A proline sits in a loop on the surface of the ferrous iron transporter FeoA-like domain-containing protein, flanked by an alanine and a leucine. This small nonpolar patch is part of the site where a 92-residue minibinder meets that target. Every structure and every effect on binding described here is computed, not measured.

Target sequence: MSALQPSRSYRITGYSPAISNGYRQRLFSMGLLPGAALRVVRIAPLGDPIQVETRQTSLALRRKDLALLTLVPLD

Starting binder: MKIIVMTVEEAKELVKKLVELGKNEGDRLEKIVLIPKPDGIYPVKNVTADEAIDTLDKSDEVWLAIVFAKSGLEYWIYLKNGIVTVYIERSQ

The proline is target P45, and binder residues M1, W63, W76 and Y87 gather around it. Elsewhere, the binder's third strand pairs with a target strand through backbone hydrogen bonds, from binder Y42 to target A60 and from binder V44 to target S58. Each step edits the working design, meaning the best binder so far, and is compared with it.

The first step changes W to V at position 76, and the result ranks far worse. In the binder's fifth strand, tryptophan lies against target R42, A44 and P45. With valine, no reliable bound arrangement emerges, perhaps because so short a side chain cannot span that surface. The tryptophan stays.

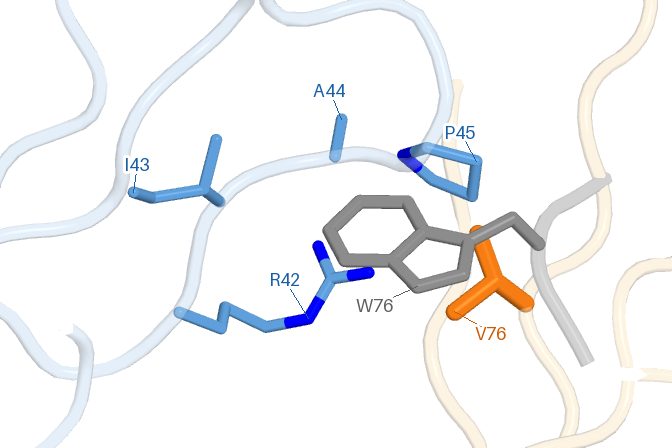
W to V at position 76 beside target R42, I43, A44 and P45, with the old side chain gray, the new one orange and target residues blue. The close-ups each come from a single predicted structure, whose polar contacts are dashed; only those that persist from model to model count as bonds in the text.

Changing P to K at position 43 brings a predicted gain. This third-strand proline rests on target M30, whereas lysine only grazes M30, T57, S58 and L59. Such light contacts explain little. Proline restricts the backbone and lacks an amide hydrogen, so its removal may let the strand settle more naturally. K43 enters the working design.

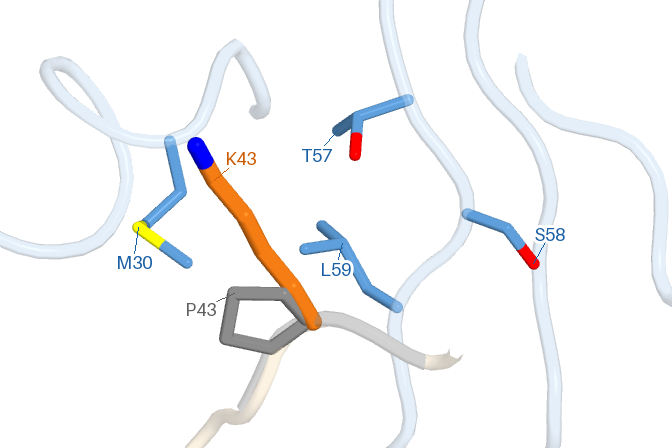
P to K at position 43, with target M30, T57, S58 and L59.

Next comes I to W at position 41, a large predicted loss. Isoleucine, also in the third strand, nestles among target L27, M30, L59 and L61 while its backbone hydrogen-bonds to R26. Tryptophan reaches target D65 but gives up that bond and the L59 contact, suggesting that it is too bulky to seat the same way. The edit is dropped.

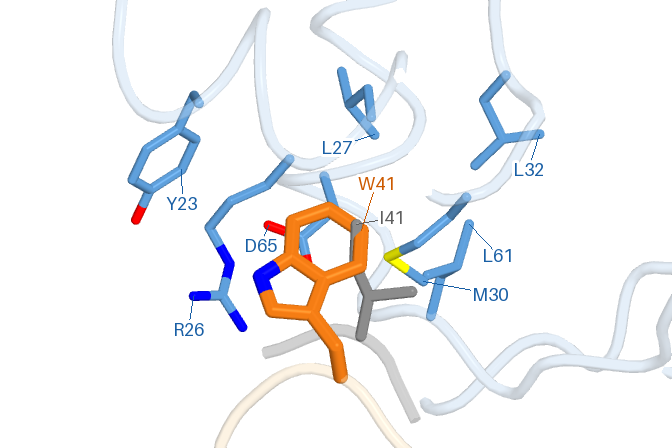
I to W at position 41, with target R26, L27, M30, L61 and D65.

With W to M at position 76, the design ranks worse. In the working design, tryptophan covers target R42 through P45, and methionine keeps all of these but I43. New contacts elsewhere, including binder Y78 against target L46, do not make up the difference. A flexible chain seems only a partial substitute for a broad ring, and W76 remains.

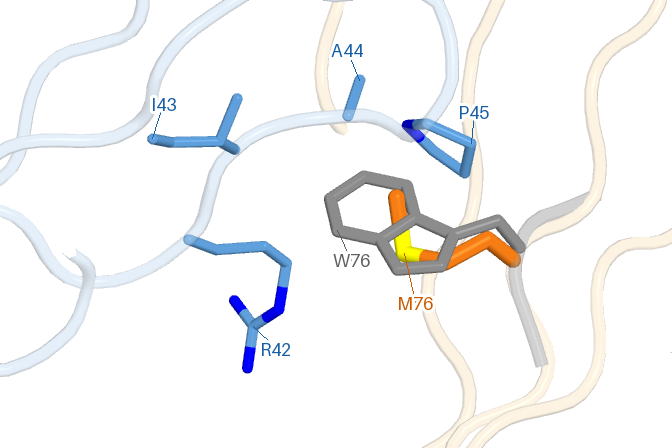
W to M at position 76, with target R42, I43, A44 and P45.

Changing W to D at position 63 leads to a large predicted loss. This fourth-strand tryptophan lies across target A44, P45, L46 and P49, while the aspartate variant yields no dependable model of the complex. A small, charged group probably covers these nonpolar residues poorly and is costly to shield from water. W63 is kept.

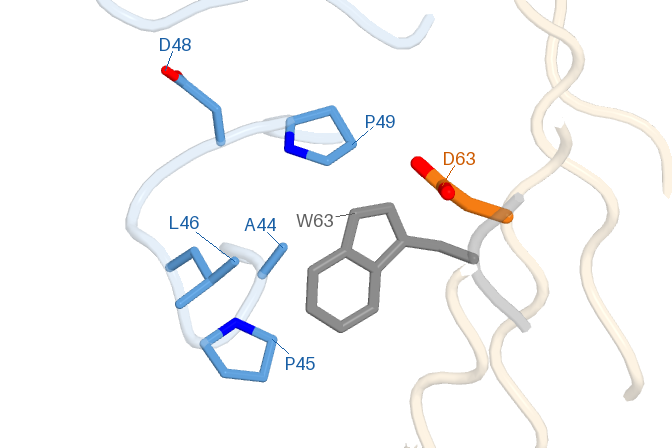
W to D at position 63, with target A44, P45, L46, D48 and P49.

The next step repeats W to V at position 76, now alongside binder K43, and it again ranks far worse. Where tryptophan spans target R42 through P45, valine leaves the binder's placement uncertain. The lysine evidently does not compensate, and the edit is discarded.

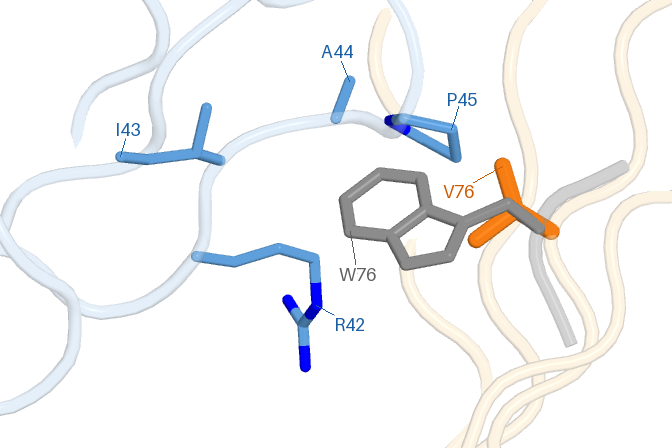
W to V at position 76, with target R42, I43, A44 and P45.

Editing V to Y at position 44 gives a predicted loss. Both third-strand residues contact target Q51, S58, L59 and A60 and keep the backbone bond to S58. Tyrosine even adds a hydrogen bond to target E53, so the contacts do not account for the result. An extra interaction need not improve a design, and V44 stays.

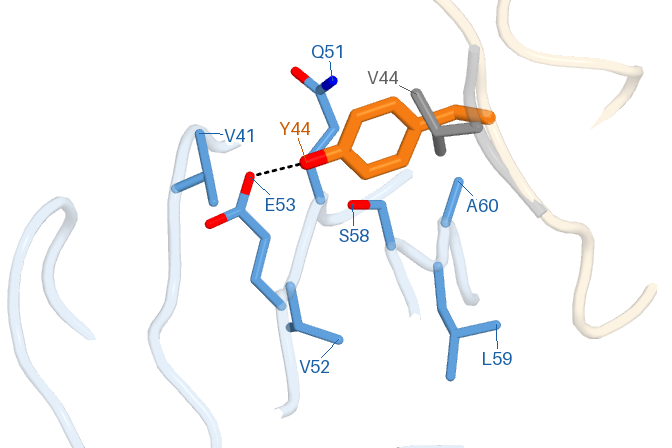
V to Y at position 44, with target Q51, E53, S58, L59 and A60.

The variant with I to F at position 41 ranks far worse. Phenylalanine picks up target Y23 but, like tryptophan, loses the L59 contact and the backbone bond to R26. The shared pattern suggests that this hydrophobic patch favors a compact, branched shape over an aromatic ring. Isoleucine is retained.

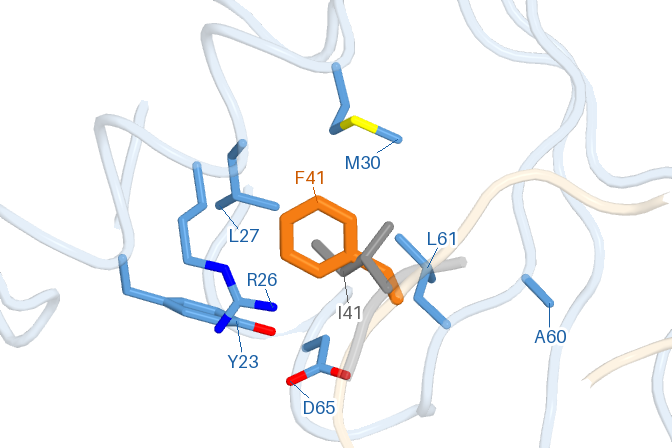
I to F at position 41, with target Y23, R26, L27, M30 and L61.

Changing K to L at position 43 leaves the ranking about the same. Leucine settles against target T57 and L59, which lysine merely brushes. That such different side chains fare alike supports the idea that the earlier gain comes from removing proline. The working design keeps K43.

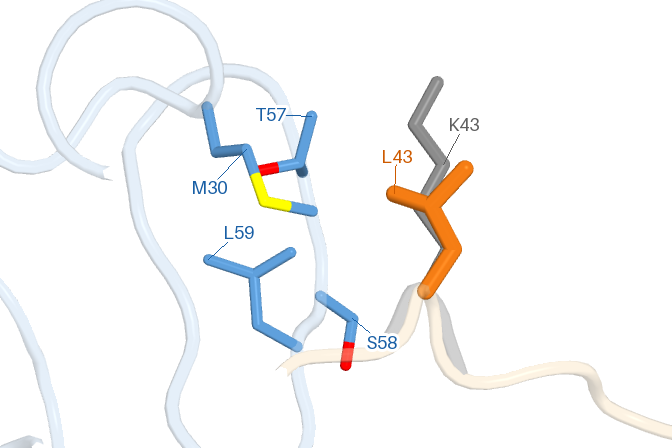
K to L at position 43, with target M30, T57, S58 and L59.

For Y to D at position 87, the predicted loss is large. Tyrosine in the sixth strand leans on target P45 and L46, and with aspartate the binder cannot be placed with confidence. As at position 63, trading a ring for a charge probably suits this nonpolar loop poorly. Y87 remains.

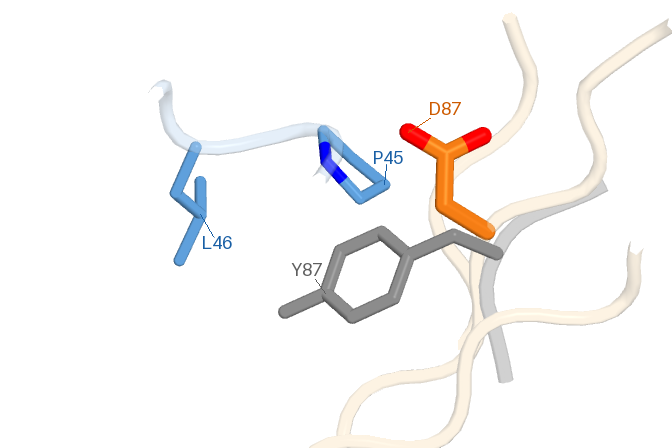
Y to D at position 87, with target P45 and L46.

With W to K at position 76, the design ranks far worse. Tryptophan's cover of target R42 through P45 gives way to a complex too uncertain to interpret. Like valine and methionine, lysine lacks the broad ring this surface seems to favor, and its positive charge may also be unwelcome near target R42. The working design holds on to W76.

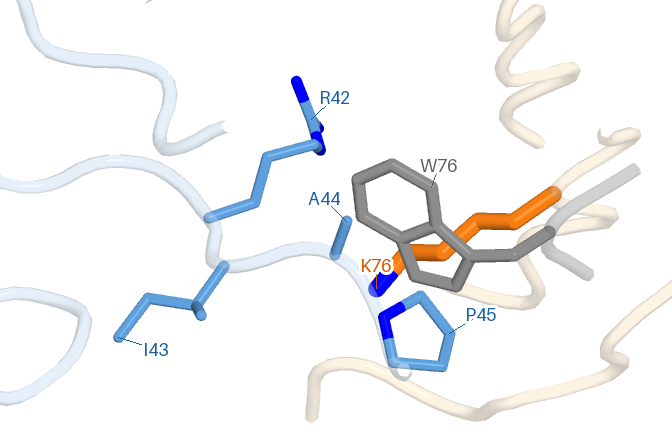
W to K at position 76, with target R42, I43, A44 and P45.

The edit D to Y at position 39 ranks worse. Aspartate, in a binder loop, lightly touches target R62. Tyrosine finds no lasting partner, and binder P38 loses its contact with target P49. Removing a negative charge near arginine may matter, as may a shift of the loop. D39 stays.

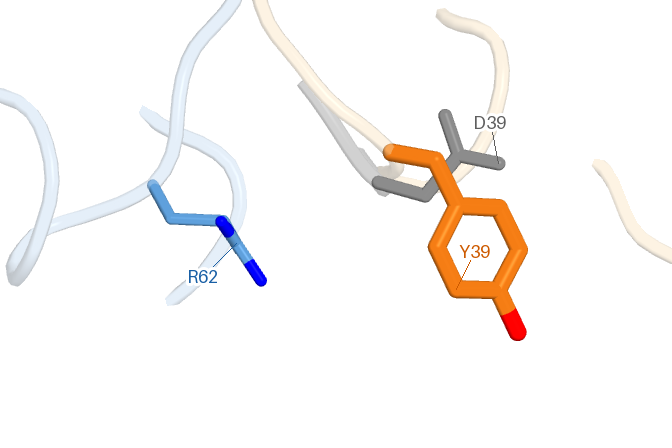
D to Y at position 39, with target R62.

Changing Y to W at position 42 produces a predicted loss. Either residue makes the third strand's backbone bond to target A60, and in the variant binder I41 also reaches target Y23. Nothing in these contacts explains the decline. The working design retains tyrosine.

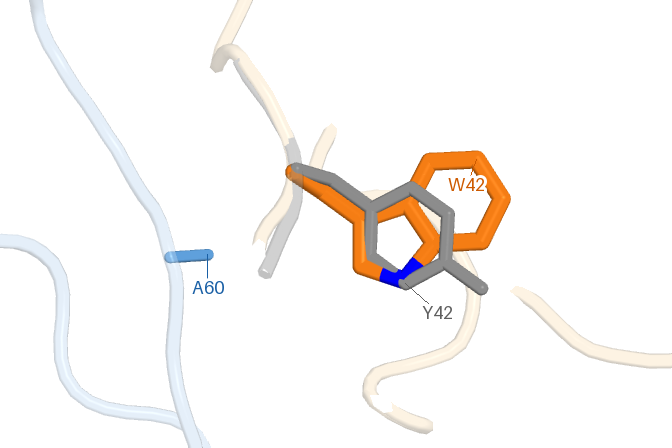
Y to W at position 42, with target A60.

With I to T at position 32, the design ranks far better. This second-strand isoleucine has no persistent contact with the target, and threonine only skims target R42 and Q51. The larger changes lie elsewhere. Binder E30 forms a salt bridge with target R42, binder D39 forms another with target R26, and binder L34 meets target A60. Binder K31 no longer holds its positive charge near R42, while binder I35 and P38 leave target P49.

The smaller, more polar residue may let the binder sit slightly differently, with better matched charges. An edit can thus matter well beyond its own contacts. T32 is carried forward.

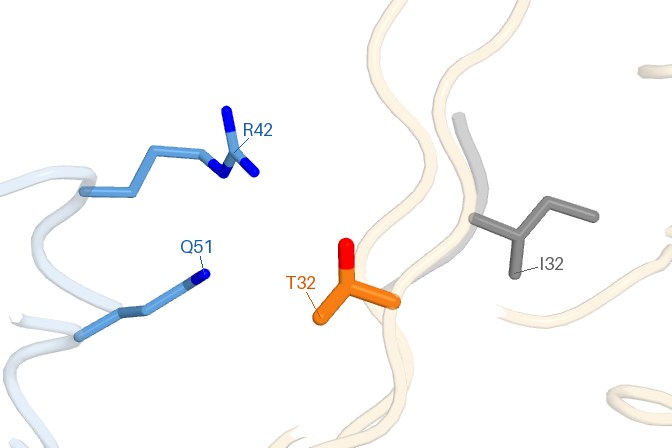
I to T at position 32, with target R42 and Q51 and the old binder overlaid on the new pose.

Four edits arrive together in the next step: K to Q at position 37, A to K at position 69, Y to H at position 75 and E to M at position 89. The combination ranks better. In the sixth strand, glutamate 89 only brushes target I43 and P45, whereas methionine rests on P45, a plausible nonpolar match. Strand positions 37 and 75 make no steady target contact before or after. Loop position 69 goes from no lasting contact to a potentially repulsive charge near target R42, and binder I41 gains packing against target R26. No single edit can be credited, and all four join the working design.

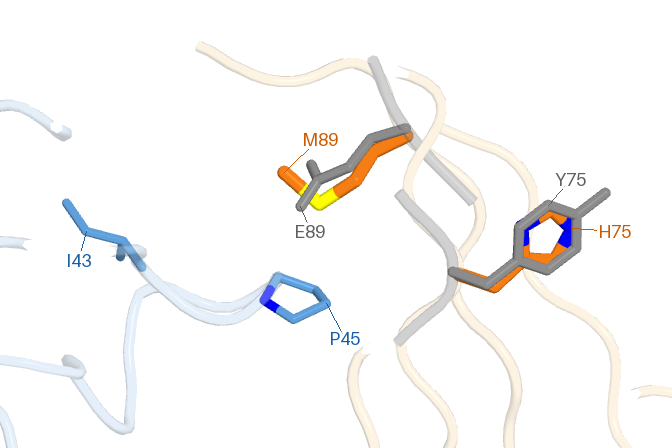
E to M at position 89 and Y to H at position 75, with target I43 and P45.

Editing W to Y at position 63 makes no clear difference to the ranking. Tryptophan now contacts target P45 and P49, and tyrosine keeps only P49. Set beside the aspartate result, this suggests that a smaller aromatic ring can serve here. W63 stays.

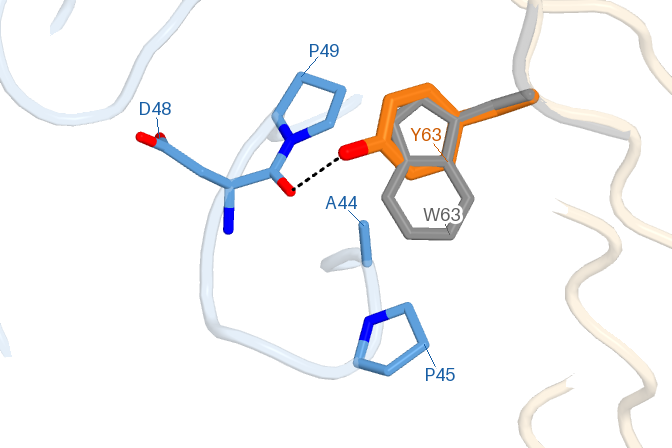
W to Y at position 63, with target A44, P45, D48 and P49.

The best design overall carries T32, Q37, K43, K69, H75 and M89. It ranks far better than the start, and its interface is predicted with confidence.

Final binder: MKIIVMTVEEAKELVKKLVELGKNEGDRLEKTVLIPQPDGIYKVKNVTADEAIDTLDKSDEVWLAIVFKKSGLEHWIYLKNGIVTVYIMRSQ

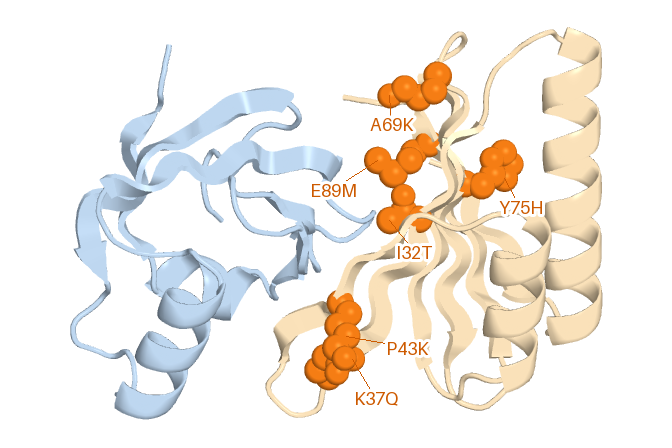
The whole final complex, with the target pale blue, the binder pale orange and side chains that differ from the start as orange spheres.

The predictions favor a binder that covers the target's P45 loop with broad, largely nonpolar side chains: tryptophan at position 76, tryptophan or tyrosine at 63, and tyrosine at 87. Binder M89 adds to that cover, though its own contribution is untested. Along target S58 to L61, they favor a paired binder strand with isoleucine at 41, tyrosine at 42, lysine or leucine in place of proline at 43, and valine at 44. Threonine is preferred at binder position 32, where it comes with salt bridges from binder E30 and D39 to target R42 and R26. The changes to avoid, by these predictions, are small or charged replacements for the rings around P45, aromatic side chains at binder positions 39, 41 and 44, and a larger ring at 42.